# Tuning a nanobody against a HicB-like antitoxin

Our target is the HicB-like antitoxin of toxin-antitoxin system domain-containing protein from Stenotrophomonas.

Target sequence: MFKYAVRVDASQGKVKVALVDWPEVSVAARRDPLIELKGALLAEIARCVRSKLPIRVPKARPSPSFFVRLSPGEALKVMVINEMFASGRDFRAAAASLDLPERVIKQALDLGQPTDVELLNRILAVVGKRLLAYTVAC

Starting nanobody, numbered sequentially along the chain: QVQLQESGGGLVQPGGSLRLSCAASGFTISSYNLRWYRQAPGEEREFVAFIGSKGDYTNYADSVKGRFTISRDNGKNTLYLQMNSLKPEDTAVYFCVAFDRSYDPSWGQGTQVTVSS

Predicted structure:
């Protein structure tokens, strides 16, 4: 599960909250900073996708109540996007391989859209990967 | 944890050619997929070209296909971008980048390419 650890950064007389592993994702420390930080994370992911840049994944262990997470659907899309971009493929190449319009691939990988797991698995197959699902204890 | 340094930029007339180099230090590029990006003033960074670690797979942005060639020399620990038939819209700072297992980028400092009459 994609949980990004959060830290408080009190530099230059300003107080911000930021992702430990992705410091460029930050917001001013306000009443609901984790909600705003989730929004900043999603915006930065969208910028990465436009530039065909892989999406940075969390490394640091988060505190139990001070983190930003992606939902399972969002996390699955990030993993598929990263497999494509890491292999040097873009959405056009995946669309051509699947004989689908590019807009269909873009929509399938849009974190704000419903998750079509079957289409995501087909996209992974373009880069020689498949989904595997299992459950783990909490 | 890696260092990358671009070179070979400059001023060139439309239709001209440049060869960019990206020298790596502090790591060996042989196991890394590598990329060129560019950024014009006021614009987001734009993908230019990709080369796989074995050099057997390359990919290019549509705007540069047929004109630019990415290559690597693992023995010299260096990535290259041969740019032919240059156009004014190719004017930008050009960056090379490598990504680690967590997809954290290591960017070079960039080299300016200016295509102008």
């Amino acid at each position: 599960m994609f949980k990004y650890a959060v830290r408080v950064d009190a530099s230059q007389g300003k107080v911000k909250v930021a992702l430990v592993d992705w410091p460029e994702v930050s917001v001013a420390a306000r009443r609901d900073p984790l909600i705003e930080l989730k929004g900043a994370l999603l915006a930065e992911i969208a910028r990465c996708v436009r530039s065909k840049l892989p999406i940075r994944v969390p490394k640091a262990r988060p505190s139990p109540s001070f983190f930003v997470r992606l939902s399972p659907g969002e996390a699955l899309k990030v993993m598929v996007i990263n497999e494509m971009f890491a292999s040097g493929r873009d959405f056009r190449a995946a669309a051509a391989s699947l004989d689908l319009p590019e807009r269909v691939i873009k929509q399938a990988l849009d974190l704000g859209q419903p998750t079509d797991v079957e289409l995501l698995n087909r996209i992974l197959a373009v880069v020689g990967k498949r989904l595997l699902a299992y459950t783990v204890a909490c | 944890q890696v260092q990358l340094q671009e070179s070979g930029g400059g001023l060139v007339q439309p239709g001209g050619s440049l060869r960019l180099s990206c020298a790596a230090s502090g790591f060996t590029i042989s196991s890394y997929n590598l990329r060129w990006y560019r950024q014009a003033p006021g614009e987001e960074r734009e993908f230019v070209a990709f080369i796989g670690s074995k050099g057997d797979y390359t990919n290019y942005a549509d705007s540069v296909k047929g004109r630019f060639t990415i290559s690597r020399d693992n023995g010299k620990n260096t990535l290259y971008l041969q740019m032919n038939s240059l156009k004014p819209e190719d004017t930008a700072v050009y960056f090379c980048v490598a990504f680690d297992r967590s997809y954290d980028p290591s960017w070079g400092q960039g080299t300016q390419v200016t295509v102008s009459s």

Every structure and outcome we discuss is a computer prediction, with no experiment to confirm it.

## Trial 1: S102Y/D104T

We begin in the binder's CDR3 loop. Ser102 makes a backbone-to-backbone hydrogen bond with target Val57 and touches Lys59, while binder Asp104 forms salt bridges with target Arg56 and Lys59.

The pair is a predicted improvement on the starting design and becomes the current lead. Tyr102 keeps the backbone bond and lies against target Val57 as well as Lys59, while Thr104 only grazes target Arg56. The ring's added surface may outweigh the lost salt bridges, but we cannot credit either change alone.

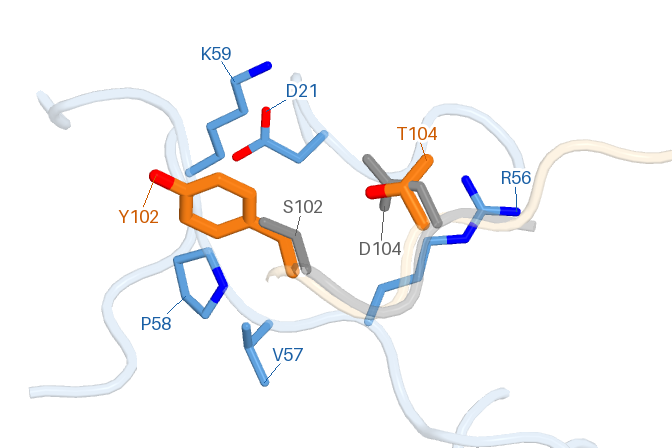
S102Y/D104T near target Arg56, Val57 and Lys59, with old side chains gray, new ones orange and target residues blue. In every panel, a dashed line is a polar contact in that particular model; only those that persist from model to model count as bonds in the text.

## Trial 2: F99L

Also in CDR3, Phe99 rests against target Leu53 and Pro54, a hydrophobic stretch of loop.

With F99L, predicted binding moves upward, and we carry the change into the current lead. Leucine keeps both partners. Elsewhere, binder Tyr37 settles against target Ser51, and binder Tyr103 leaves target Val57. Perhaps a smaller hydrophobic side chain fits this patch more comfortably.

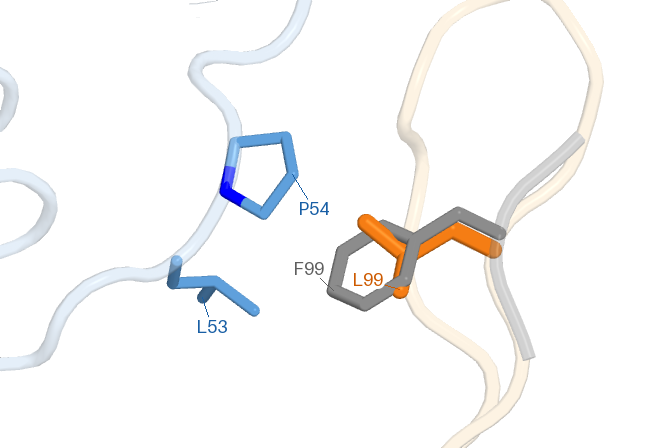
F99L beside target Leu53 and Pro54.

## Trial 3: F50V/L99N

Phe50, in the binder's CDR2, covers target Ser87 and Gly88. Our new Leu99 sits against target Leu53 and Pro54.

In the model, this pair seems to hurt binding badly. Val50 reaches only target Gly88, and Asn99 only target Pro54. Binder Glu44 also loses its salt bridge to target Arg50, and binder Asn59 its hydrogen bond to target Gly88. Both changes remove nonpolar surface, so either could be responsible.

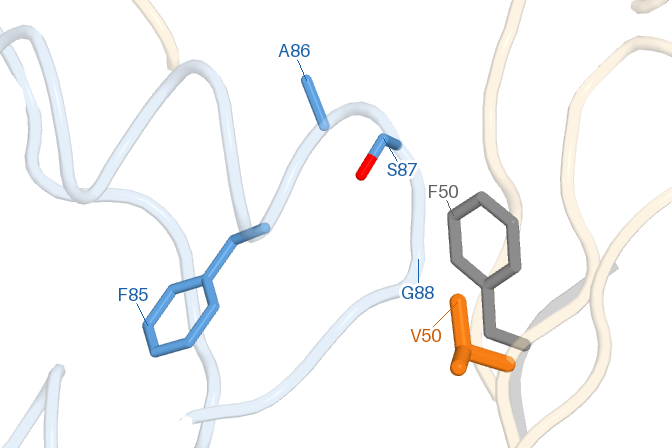
F50V beside target Phe85 through Gly88.

## Trial 4: Y57F

Now consider Tyr57 in CDR2, which leans on target Gly88 and Arg89. This change removes just its hydroxyl.

Predicted binding is essentially unaffected, and the current lead keeps tyrosine. Phenylalanine touches the same residues, suggesting that the hydroxyl adds little.

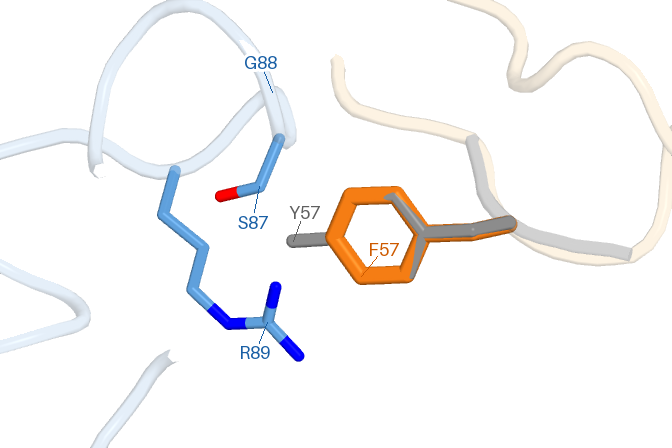
Y57F beside target Ser87, Gly88 and Arg89.

## Trial 5: Y103V

Back in CDR3, Tyr103 spans the target's loop residue Pro54 and its helical residues Asn82 and Ala86.

Y103V is predicted to impair binding severely. The model cannot place this binder reliably, so we have no new contacts to read. A short, branched valine plausibly cannot bridge loop and helix as tyrosine does.

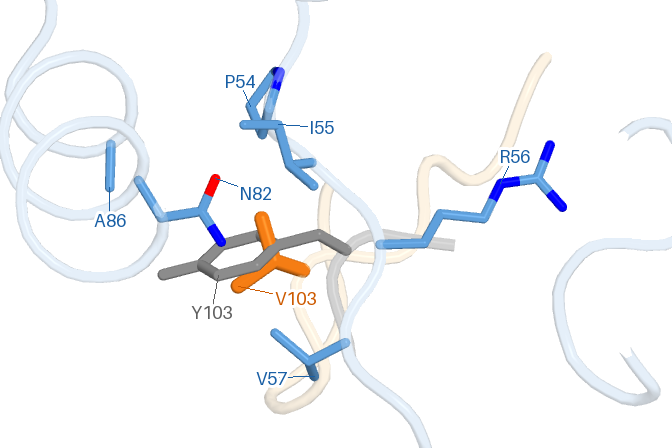
Y103V, with target residues including Pro54, Asn82 and Ala86.

## Trial 6: Y102W/P105L

Binder Tyr102 lies along target Val57 and Lys59, and nearby Pro105 in CDR3 rests on target Arg56.

The prediction is a large regression from the current lead. Trp102 preserves tyrosine's contacts, but Leu105 shifts to target Pro54. Binder Tyr37 loses target Ser51, and binder Arg35 loses target Pro54, although some new contacts appear. Proline restricts the backbone, so its removal may reshape CDR3, but this trial alone cannot separate the changes.

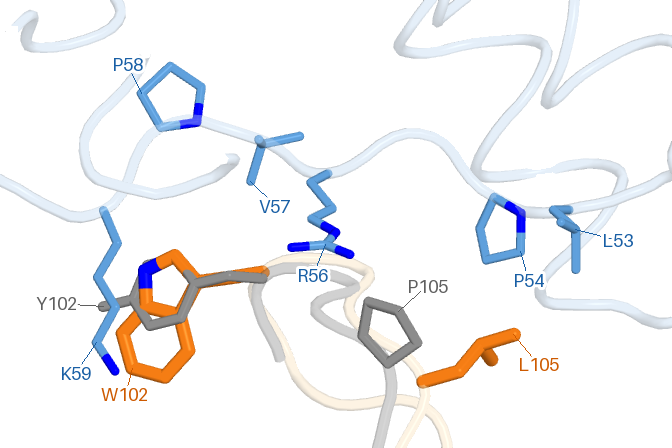
Y102W/P105L near target Pro54, Arg56, Val57 and Lys59.

## Trial 7: N33D/F50L

Asn33, in CDR1, hydrogen-bonds to the backbone of target Ala86. Binder Phe50, remember, covers target Ser87 and Gly88.

Here computed binding heads sharply downward. Asp33 finds no lasting partner, and Leu50 retains only target Gly88. A new salt bridge from binder Asp100 to target Lys59 does not compensate. Aspartate cannot donate a side-chain hydrogen bond as asparagine can, and leucine lacks a flat face; either loss might matter.

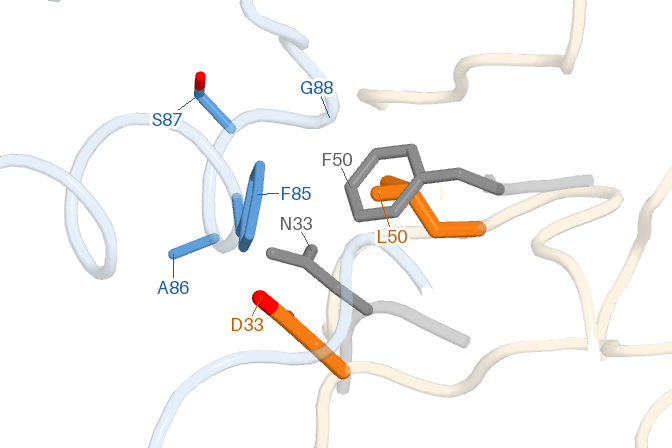
N33D/F50L beside target Phe85 through Gly88.

## Trial 8: Y103R

We return to binder Tyr103, with its target partners Pro54, Asn82 and Ala86, and substitute a long, charged side chain.

Arginine seems to hurt modelled binding greatly. It touches target Pro54 and Ile55 but gives up the helix. Taken with valine, this suggests that length is not enough, and that the site prefers a broad ring touching both surfaces.

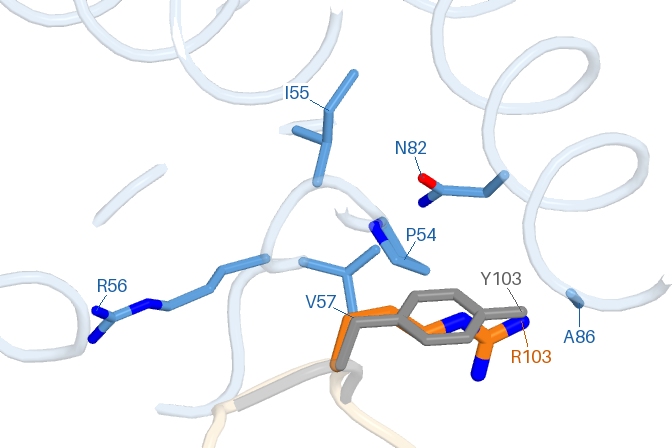
Y103R near target Pro54, Ile55, Asn82 and Ala86.

## Trial 9: Y102H/P105L

Again we take binder Tyr102, bonded through its backbone to target Val57 and touching Lys59, together with binder Pro105, which meets target Arg56.

Predicted binding is greatly diminished. His102 loses the backbone bond and merely brushes target Lys59. Leu105 again moves to target Pro54, and binder Leu99 loses target Leu53. The shared P105L change is a natural suspect, though histidine may add its own cost.

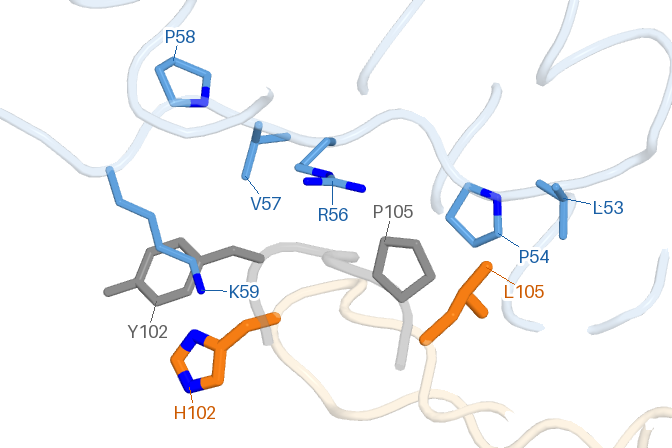
Y102H/P105L near target Pro54, Arg56, Val57 and Lys59.

## Trial 10: Y102W

This time binder Tyr102, against target Val57 and Lys59, changes by itself.

By prediction, Y102W probably makes no difference to binding, so tyrosine stays. Tryptophan keeps the backbone bond and the same neighbors, so either large ring appears to serve. That also points to P105L as the damaging change in trial 6.

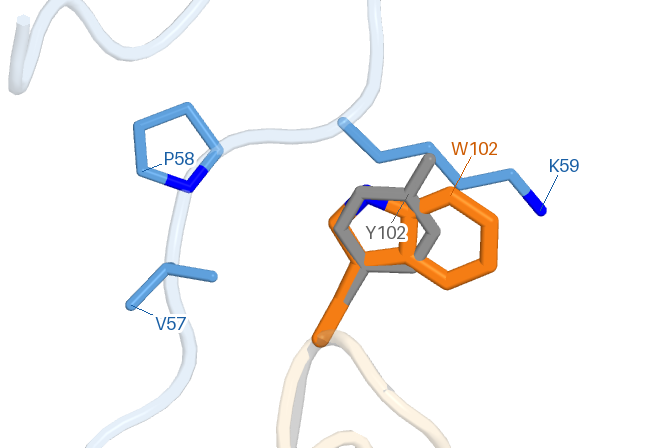
Y102W beside target Val57, Pro58 and Lys59.

## Trial 11: Y57Q/P105Q

Two binder rings become glutamine: Tyr57, which meets target Gly88 and Arg89, and Pro105, which meets target Arg56.

This variant is a steep predicted regression from the current lead. Gln57 trades the ring's contacts for a hydrogen bond to the backbone of target Ser87. Gln105 only skims target Leu53, Pro54 and Arg56. That fits a preference for proline, although losing the aromatic ring could contribute.

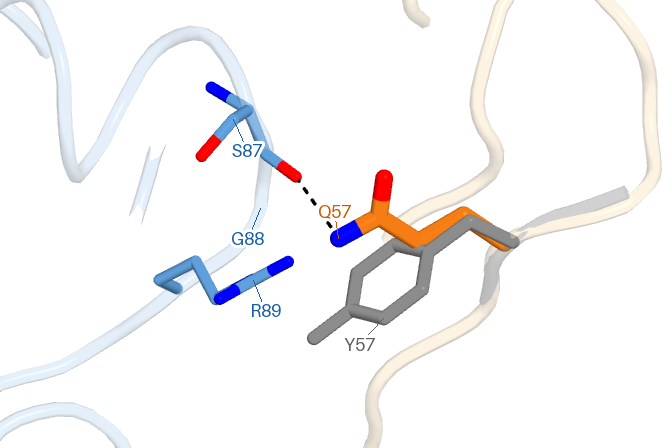
Y57Q beside target Ser87, Gly88 and Arg89.

## Trial 12: Y57L/L99R

Here we change both CDR2 and CDR3: Tyr57 over target Gly88 and Arg89, and Leu99 over target Leu53 and Pro54.

The direction for predicted binding is steeply downward. No dependable bound arrangement emerges, so contacts cannot explain the result. Arginine would bring positive charge to a hydrophobic patch in an already basic loop, a plausible mismatch, but we cannot separate it from Y57L.

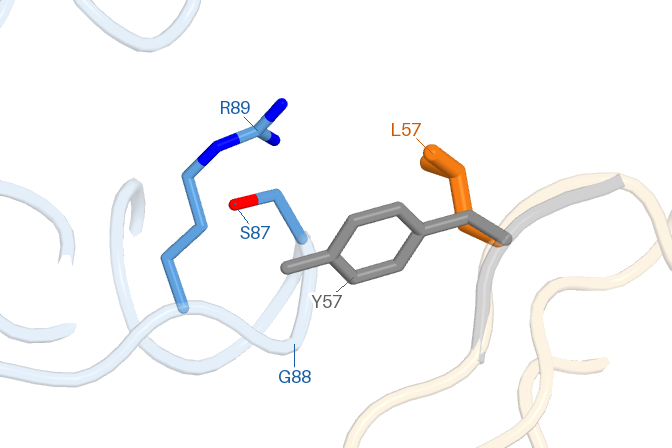
Y57L, laid onto the earlier design's pose, beside target Ser87, Gly88 and Arg89.

## Trial 13: F50N

Now binder Phe50, lying across target Ser87 and Gly88, changes on its own.

F50N seems to hurt computed binding severely. Asparagine makes only glancing contact with target Ala86 and Gly88, and binder Tyr57 and Asn59 both lose their hold on that glycine. Glycine leaves its backbone accessible, so a flat ring probably suits this surface and steadies its neighbors. The valine and leucine variants are consistent with that reading.

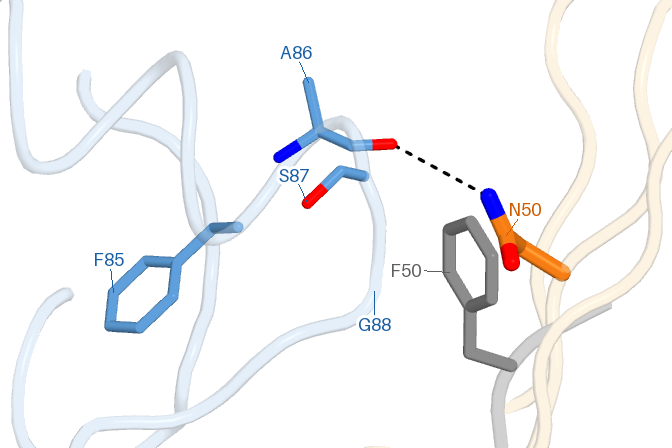
F50N beside target Phe85 through Gly88.

## Trial 14: T104I

Binder Thr104, with us since the first trial, has only a faint contact with target Arg56.

Modelled binding is about the same with isoleucine, and we keep threonine. Ile104 lies against target Arg56 and Lys59, and binder Glu44 adds packing against target Arg47. Notice that extra contacts bring no clear gain, and they do not tell us why.

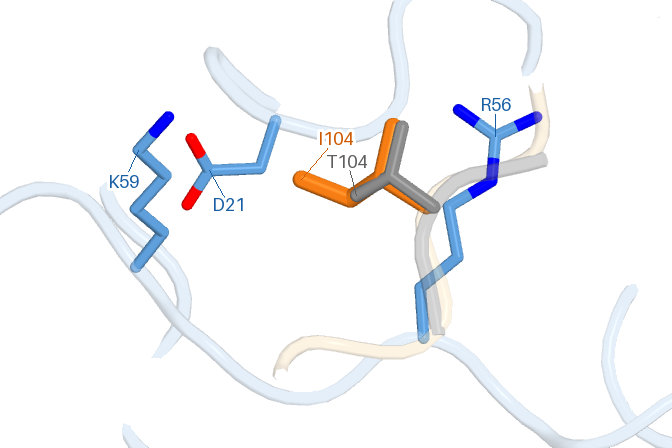
T104I near target Asp21, Arg56 and Lys59.

## Trial 15: N59S

In the binder's CDR2, Asn59 hydrogen-bonds to the backbone of target Gly88.

N59S is expected to make little difference to binding, and the current lead stands. Serine forms a bond to the same backbone, so a smaller polar group apparently suffices.

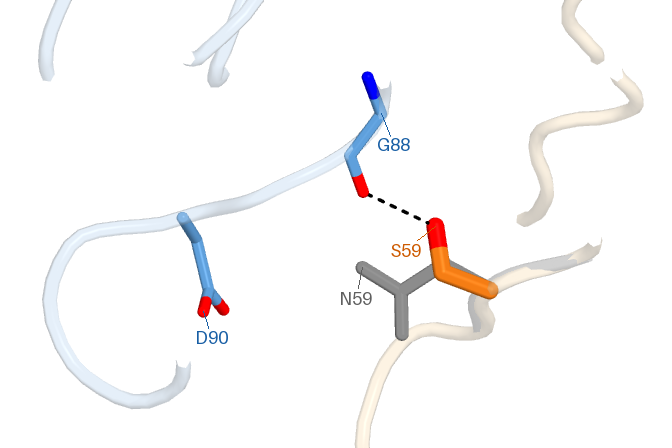
N59S near target Gly88 and Asp90.

## Trial 16: R35L

Arg35, in CDR1, touches target Pro54 and hydrogen-bonds to the backbone of target Phe85.

For R35L, the model gives a major regression from the current lead. Leucine has no consistent target contact. Binder Asn33 and Tyr37 also lose their bonds to target Ala86 and Ser51, respectively, though binder Asp100 gains a salt bridge to target Lys59. Arginine's reach and hydrogen-bonding tip probably support a wider network.

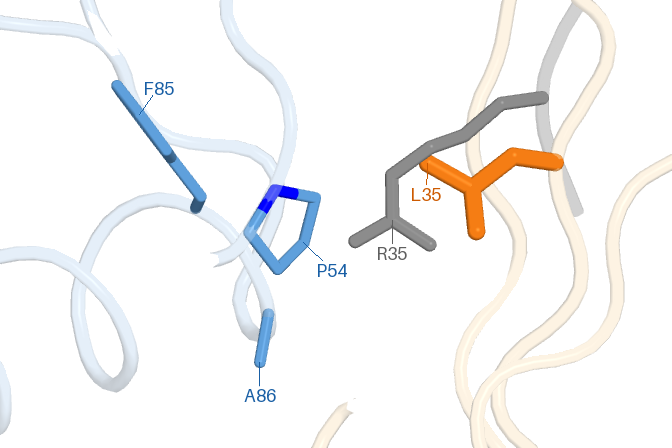
R35L near target Pro54, Phe85 and Ala86.

## Trial 17: N59Y

We revisit binder Asn59 and its bond to the backbone of target Gly88, now with a much larger replacement.

Predicted binding moves in neither direction to speak of, so asparagine stays. Tyr59 touches and hydrogen-bonds to target Asp90, while binder Tyr57 picks up a bond to target Gly88. The exchange may simply balance out.

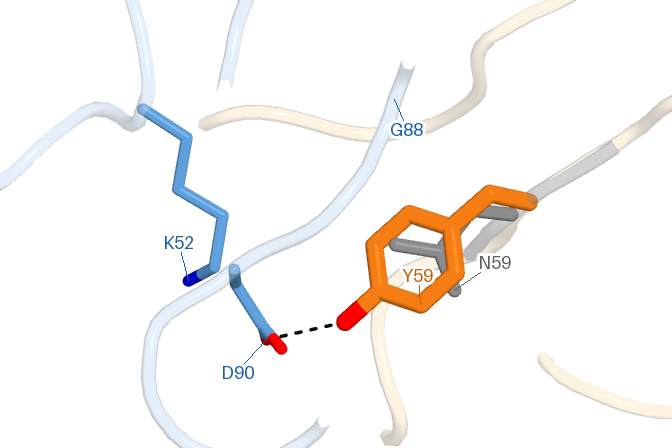
N59Y near target Lys52, Gly88 and Asp90.

## What this target wants

Our best design carries F99L/S102Y/D104T. It is predicted to bind far better than the start, with a confidently modelled interface.

Final sequence: QVQLQESGGGLVQPGGSLRLSCAASGFTISSYNLRWYRQAPGEEREFVAFIGSKGDYTNYADSVKGRFTISRDNGKNTLYLQMNSLKPEDTAVYFCVALDRYYTPSWGQGTQVTVSS

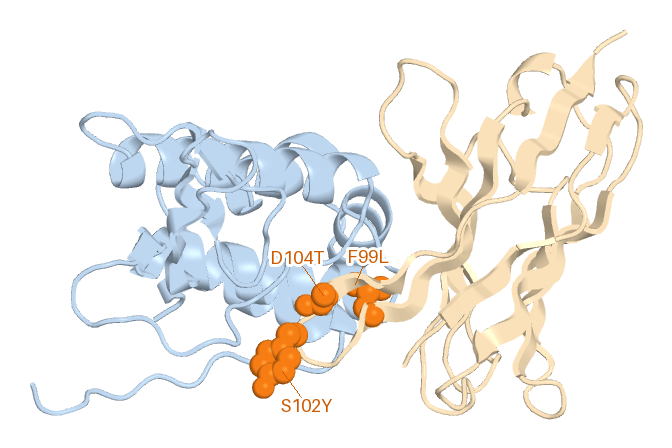
The final complex, with the target pale blue, the binder pale orange and the F99L/S102Y/D104T side chains as orange spheres.

So what do the predictions favor? Along the target loop from Leu53 to Lys59, they favor nonpolar coverage from CDR3: leucine at 99, tyrosine or tryptophan at 102 with its backbone bond intact, Tyr103 reaching across to the helix, and proline at 105.

Around target Phe85 to Arg89, they favor binder Phe50's flat ring and Arg35's hydrogen bond to the backbone. Either tyrosine or phenylalanine serves at binder position 57, although the case for keeping that ring, and Asn33, rests on paired changes. Binder positions 59 and 104 tolerate some variety.

The framework takes part too, though it goes untested: Tyr37 and Phe47 meet the target's Ser51 to Leu53 stretch, Glu44 pairs with target Arg47 and Arg50, and Asp62 with target Arg92.

The predictions argue against giving up the binder's rings at 50 and 103, its proline at 105 or its arginine at 35, and more tentatively against polar or charged residues at 99. Although this target surface is rich in positive charge, they favor preserving close fit and bonds to its backbone over adding salt bridges from CDR3.